Nanobody substitutions against Lactobacillus PTS Man IIA

The target is PTS Man IIA from Lactobacillus.

Target sequence: MVQVLICTHEEMAVGVKKTAEFIMGPQKNLHAIAAYTDEHLDYQKMIAEFLAKHSSEPVVVLTDILGGSVNTTLGKMLDQYQNLHIISGVNLPMIVQLLLSNEKTLDETIQKTIAEAKNGIQYVNQTLTKQTSSLSDDF

Starting nanobody, numbered sequentially like the target: EVQLVESGGGQVETGGSLRLSCQASGSISDLILVAWFRQRPGKEREFVATINYLLDEITYGSSVKGRFTISRDNAKSTVYLQMNSLKPEDTAVYYCYAKTKRSESWGQGTQVTVSS

Computed backbone of the complex, before any changes:
């Protein structure tokens, strides 16, 4: 089973996990670490322990800002943990797609997850304008 | 709880077509995913196709992409699997699967047999 770990600066990870579980119900393979909070003072050690606990399973860590301190710290761990995979720029479509994926390989899962994460980001004013134009064309 | 009943299985020649149906009943307003899986003789159950209700997205297994089409009819609470260009390798028991916020459900399966 793929394990999904959200790790962000501050409480974002906790809030995003709560929101995902509000939408999808409880997910036993979804976890959150809020880096730079009192409860997660040594988040790097916590992630290392999680990776060791799940050493026979893929662990996909979802981070906030590409190139931020959480993301770059995890990037330095890649050569030590063969089961570690990192995706930056977490959003709810990313989490939904990752948890519900049925692809044969992890690489296909990750690529589809990234595509759906990007597809979920839209300028809605423009999307609604295009829908109005399409309706007039369908008659 | 969601209950699932598959139908539409049977025997067909290579190159033929079949349409499977999965009718859902019970607490269906909370559906988040509906899928088809199959189990070929002596093999583990494998993924065939899915509808992700949260993202409005459809996914196919690589061995069936381009030949199979999953669709839904919400008025009938039914999900379909249209299977075209069938091959002997498609011979399997086909299972409908549903996930809600609270539960997962499997149908009893329907046999598809593709003869040479």
């Amino acid at each position: 089973m793929v394990q999904v770990l959200i790790c962000t600066h501050e409480e974002m990870a906790v809030g995003v996990k709560k929101t995902a579980e509000f939408i999808m119900g409880p997910q036993k393979n979804l976890h959150a670490i809020a880096a730079y909070t009192d409860e997660h003072l040594d988040y790097q050690k916590m992630i290392a322990e999680f990776l060791a606990k799940h050493s026979s399973e893929p662990v996909v860590v979802l981070t906030d800002i590409l190139g931020g301190s959480v993301n770059t710290t995890l990037g330095k761990m890649l050569d030590q943990y063969q089961n570690l995979h990192i995706i930056s720029g977490v959003n709810l479509p990313m989490i939904v797609q990752l948890l519900l994926s049925n692809e044969k390989t992890l690489d296909e899962t990750i690529q589809k997850t990234i595509a759906e994460a990007k597809n979920g980001i839209q300028y809605v004013n423009q999307t609604l304008t295009k829908q109005t134009s399409s309706l007039s064309d369908d008659f | 709880e969601v209950q699932l009943v598959e139908s539409g299985g049977g025997q067909v020649e290579t190159g033929g077509s079949l349409r499977l149906s999965c009718q859902a009943s019970g607490s269906i307003s909370d559906l988040i995913l509906v899928a088809w899986f199959r189990q070929r003789p002596g093999k583990e159950r494998e993924f065939v196709a899915t509808i992700n209700y949260l993202l409005d997205e459809i996914t196919y297994g690589s061995s069936v992409k381009g030949r199979f089409t999953i669709s839904r009819d919400n008025a009938k609470s039914t999900v379909y699997l249209q299977m075209n260009s069938l091959k002997p390798e498609d011979t399997a028991v086909y299972y409908c699967y549903a996930k809600t916020k609270r539960s997962e459900s499997w149908g009893q399966g329907t046999q598809v047999t593709v003869s040479s």

All structures and outcomes here are computed predictions, judged at the binding interface, and none has been measured.

1. L55V changes a binder CDR2 leucine that rests against P93, V96, Q97 and E116, all in target helices. The predicted binding outlook is strongly negative. The mutant has no reliable pose, so there are no new contacts to read. Valine is still hydrophobic, but it is shorter and branches next to the backbone, so it probably cannot fill the space that leucine does. The starting design remains the reference, the best design so far.

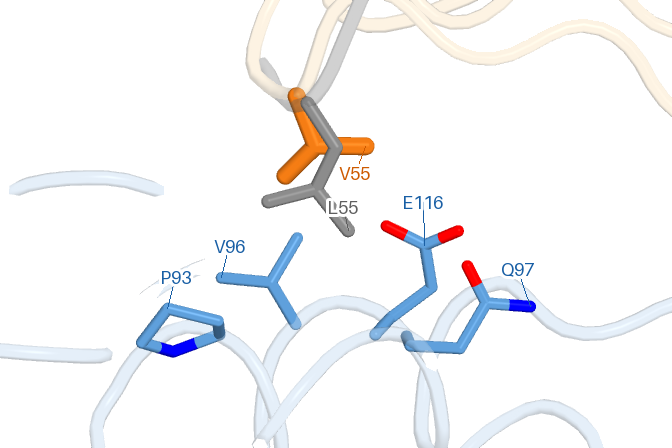
L55V laid onto the reference pose near target P93, V96, Q97 and E116, with the old side chain gray, the new one orange and target residues blue. Each close-up shows one of several predicted models, with close polar atoms joined by dashes; the text goes by what most predictions agree on, which may be fewer bonds.

2. K99Q replaces a lysine in the binder's CDR3 that lies against target L100. Our model estimates that it greatly diminishes binding, and cannot place the mutant with any certainty. Lysine has a long hydrocarbon stem that can pack against a leucine, and glutamine shortens that stem while also removing the charge. This mutant cannot tell us which loss matters. K99 stays.

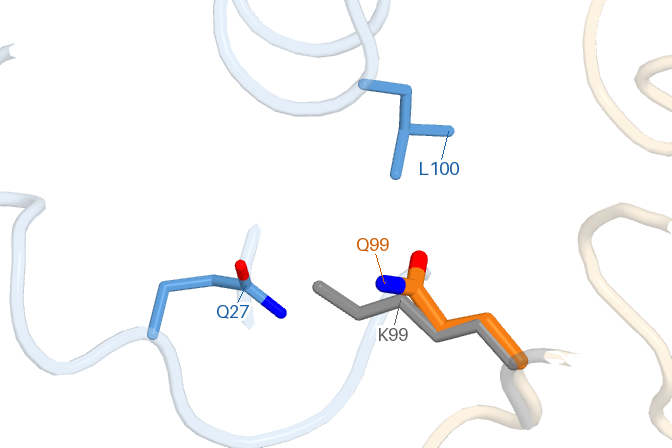
K99Q laid onto the reference pose, with target Q27 and L100.

3. E57N alters a binder CDR2 glutamate that touches target K112 and E116, forming a salt bridge with the lysine but sitting close to the like charge of E116. With E57N, the prediction is that the binder may well hold the target more avidly. N57 hydrogen-bonds to target Q97 and E116 and still packs against E116, while binder T59 gains a contact with target E103. Exchanging repulsion for neutral hydrogen bonding seems to be worth more than the lost salt bridge. This mutant becomes the reference.

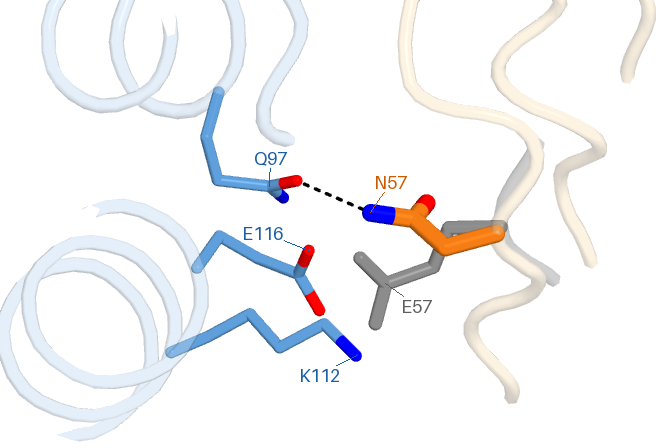
E57N with target Q97, K112 and E116.

4. L55W returns to the binder leucine, which in the current reference contacts target P93, V96 and Q97. The thing to know about L55W is that it is predicted to weaken the interaction severely. No dependable pose emerges. The rigid indole ring is probably too large for the site, and together with the valine result this suggests that shape matters as well as hydrophobicity. L55 is kept.

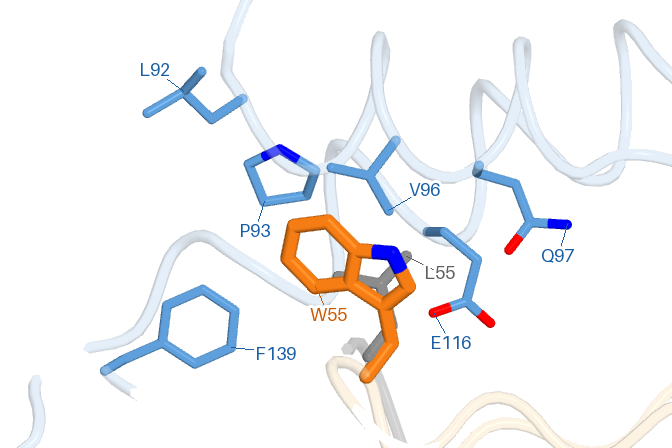
L55W laid onto the reference pose, with target residues including P93, V96, Q97 and E116.

5. K101P substitutes a binder CDR3 lysine that lies across target I23 and M24. The computed outlook for binding is negative. P101 still touches M24 but no longer reaches I23, and binder T59 loses its contact with target E103. Proline is short, uncharged and restricts the backbone, so the likely cost is lost reach, perhaps along with a change in loop shape. The reference keeps K101.

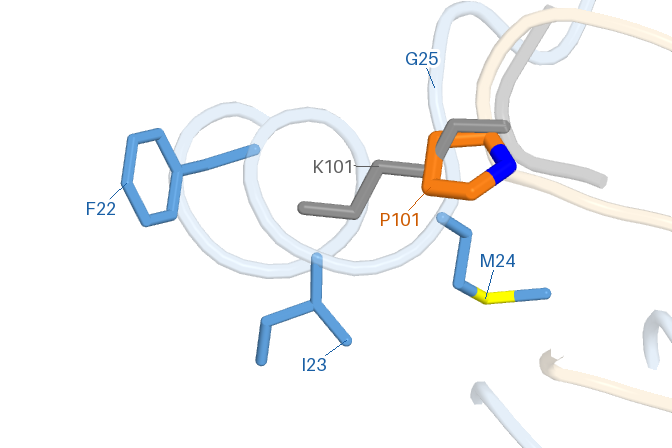
K101P with target F22, I23, M24 and G25.

6. L55M puts methionine in place of the binder leucine that meets target P93, V96 and Q97. Our model estimates that this reduces binding, though less drastically than valine or tryptophan. M55 keeps P93 and V96 but loses Q97, and binder N57 stops packing against target E116. A flexible chain of about leucine's size can apparently be accommodated, yet it seems to fit less snugly without the branched tip. Leucine stays.

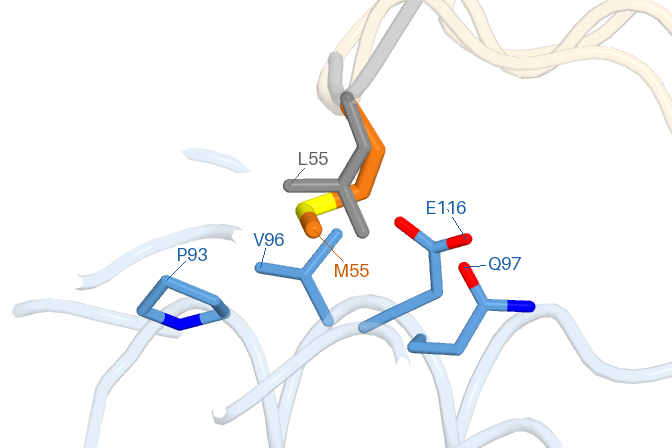
L55M with target P93, V96, Q97 and E116.

7. I58R changes a binder CDR2 isoleucine that only grazes target K112. With I58R, the binder is expected to bind about as well as before. Arginine makes the same marginal contact. The side chain probably lies mostly outside the interface, which would explain why such a large change in chemistry has so little effect. The substitution is not carried forward.

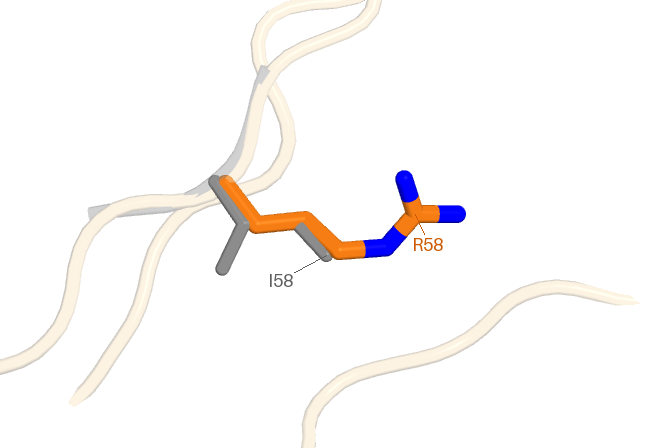
Close-up of I58R, with no target residue near enough to be drawn.

8. L55Y places tyrosine where the binder's leucine sits against target P93, V96 and Q97. In the prediction, it weakens the interaction greatly. As with tryptophan, the model finds no trustworthy pose. A smaller residue, a flexible one and the aromatics have now all fared worse than leucine, which suggests a site with narrow requirements for size and shape. The reference is unchanged.

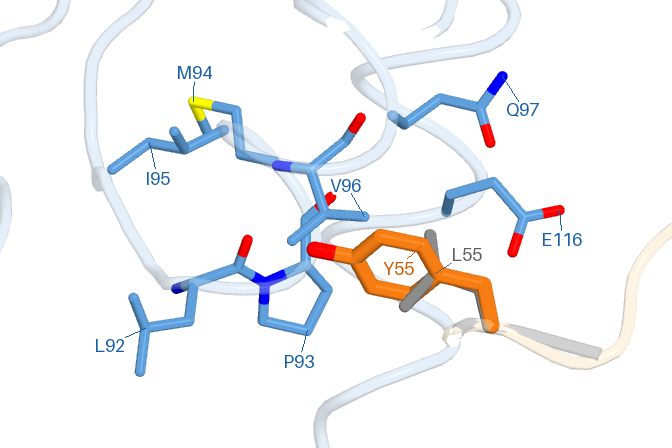
L55Y laid onto the reference pose, with target residues including P93, V96, Q97 and E116.

9. N57H replaces the binder asparagine that hydrogen-bonds to target Q97 and E116 and packs against the latter. The predicted outlook is unfavorable for binding. H57 retains the bond to Q97 and still touches E116, but its hydrogen bond to E116 is gone, as is the contact between binder T59 and target E103. The bulkier ring may be unable to present its polar atoms as the small amide does. N57 is retained.

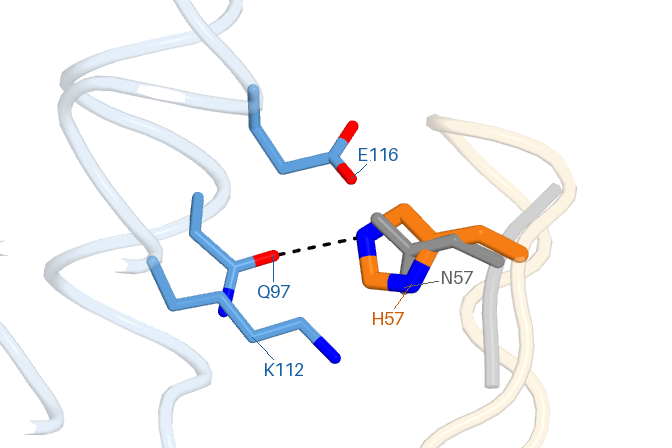
N57H with target Q97, K112 and E116.

10. L54H changes the binder CDR2 leucine that nestles against target I23 and V96. Our model estimates a steep drop in binding, and the mutant has no credible pose. Both target partners are aliphatic and offer no side-chain hydrogen bonds, so a polar, flat ring is probably a poor match for them. L54 stays.

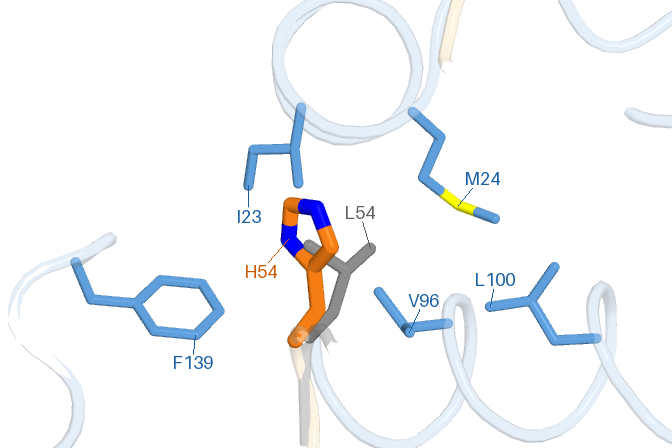
L54H laid onto the reference pose, with target residues including I23, M24, V96 and L100.

11. I32L swaps a binder CDR1 isoleucine, in contact with target M24, for its isomer. With I32L, the modelled binder may well bind more tightly. L32 keeps M24 and also reaches target L100. The two side chains have the same atoms, so the gain probably comes from geometry: moving the branch one carbon outward lets the residue span more of the hydrophobic surface. The reference now carries I32L and E57N.

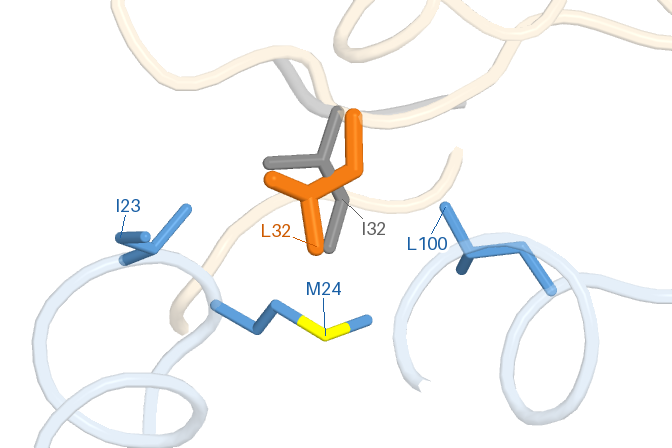
I32L with target I23, M24 and L100.

12. N57H is now made in the reference containing L32, where binder N57 still hydrogen-bonds to target Q97 and E116. Here it is predicted to weaken the interaction sharply. H57 packs against and hydrogen-bonds to target K112 and E116, giving up Q97, and binder T59 again loses target E103. In both backgrounds histidine fails to link Q97 with E116, which may be what makes asparagine useful. The contacts do not explain why the penalty is larger this time. N57 stays.

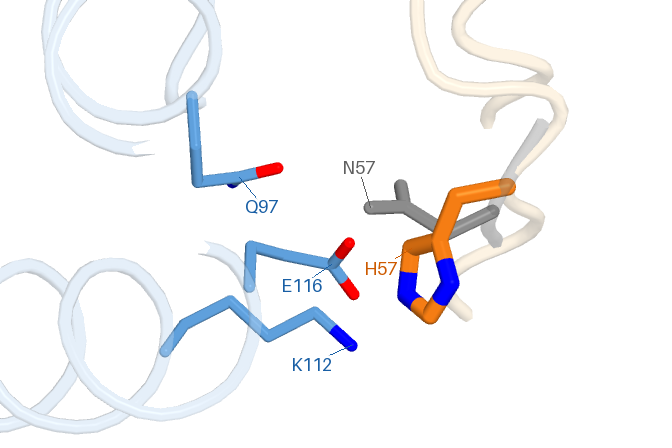
N57H in the L32 background, with target Q97, K112 and E116.

13. T50Q lengthens a binder CDR2 residue that hydrogen-bonds to N102 in a target loop. The computed binding outlook is positive. Q50 keeps a bond to N102 and adds one to the backbone of target L100, although binder L33 no longer packs against L100. The longer amide side chain apparently reaches a main-chain partner that threonine cannot, and this seems to outweigh the lost packing. T50Q joins the reference.

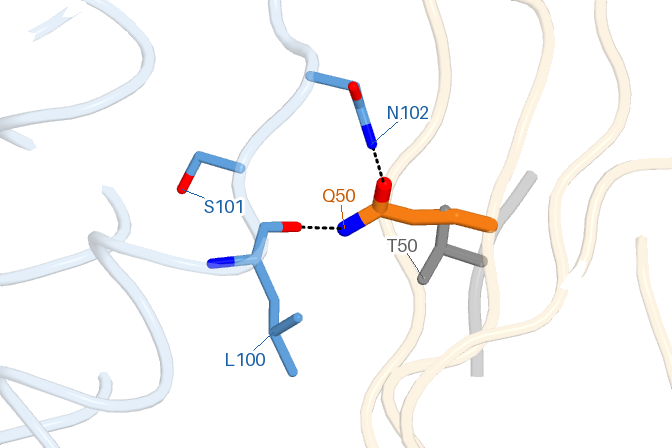
T50Q with target L100, S101 and N102.

14. K101R exchanges the binder lysine lying on target I23 and M24 for another long, positive residue. Our model estimates that binding is essentially unchanged. R101 preserves that packing and adds hydrogen bonds to the backbone of target F22 and I23. These bring no clear gain, perhaps because they merely replace bonds to water. Alongside proline, the result suggests that a long side chain is useful here. The reference keeps lysine.

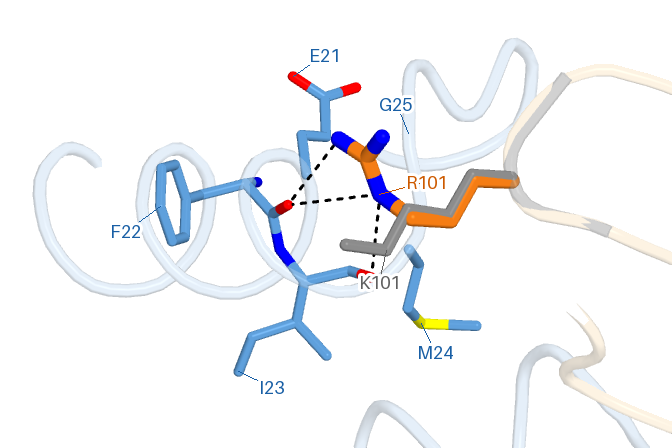
K101R with target residues including F22, I23 and M24.

15. L54A trims the binder leucine that contacts target I23 and V96 down to a methyl group. With L54A, the binder is predicted to hold the target less avidly. A54 loses I23 and only brushes target V96 and L100, and a new hydrogen bond from binder N52 to target Q97 does not make up the difference. Alanine probably leaves the site underfilled, whereas histidine supplied bulk of an unsuitable kind. Leucine is kept.

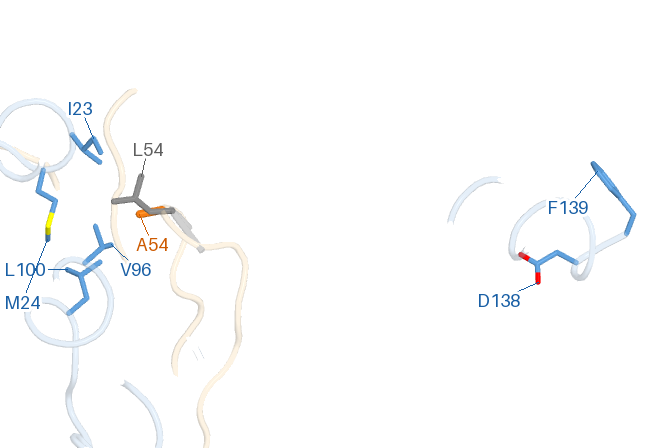
L54A with target residues including I23, M24, V96 and L100.

16. N52S shortens a binder CDR2 asparagine that makes only light contact with target V96, Q97 and L100. The expected effect is a weaker interaction. S52 keeps just a faint contact with L100. Such small changes do not readily explain the result, though asparagine might help to hold the loop in shape. N52 stays.

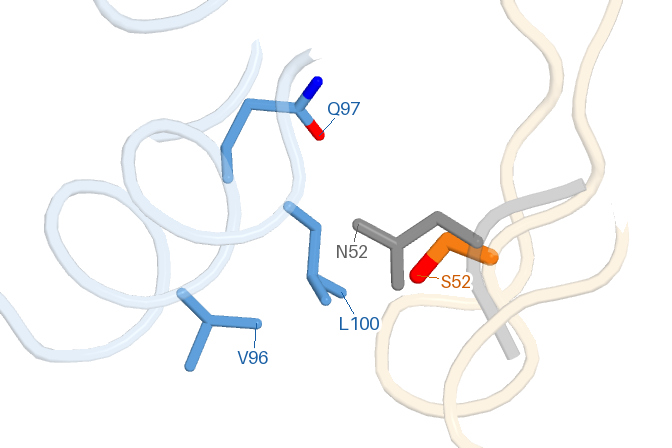
N52S with target V96, Q97 and L100.

The best design overall is the mutant from paragraph 13, which combines I32L, T50Q and E57N. It is predicted to bind far better than the starting nanobody, and its interface is modelled with confidence.

Final sequence: EVQLVESGGGQVETGGSLRLSCQASGSISDLLLVAWFRQRPGKEREFVAQINYLLDNITYGSSVKGRFTISRDNAKSTVYLQMNSLKPEDTAVYYCYAKTKRSESWGQGTQVTVSS

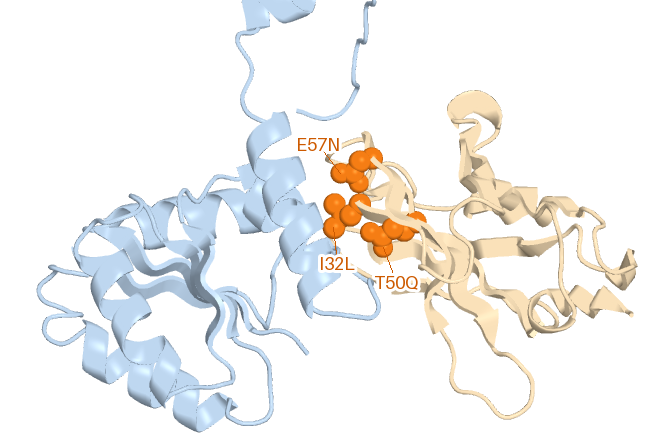
The whole final complex, with the target pale blue, the binder pale orange and the side chains that differ from the start as orange spheres.

The predictions favor a binder that covers the target's hydrophobic I23, M24, P93, V96 and L100 with well-fitted aliphatic side chains. That means leucine at binder positions 32, 54 and 55, supported by lysine at 99 against target L100 and lysine or arginine at 101 across target I23 and M24.

At the polar margins, they favor neutral amides of suitable length: binder N57 between target Q97 and E116, Q50 reaching target N102 and the L100 backbone, and the original N52. Binder F37 and F47 also rest on target N102, and T59 on target E103, though these positions are untested. Binder position 58 tolerates arginine, and its hydrogen bond to target K112 in the final design comes from the backbone.

The models disfavor shrinking binder L54 or L55, putting a ring at either, or using methionine at 55. They also argue against glutamate or histidine at 57 beside target E116, serine at 52, glutamine at 99 and proline at 101.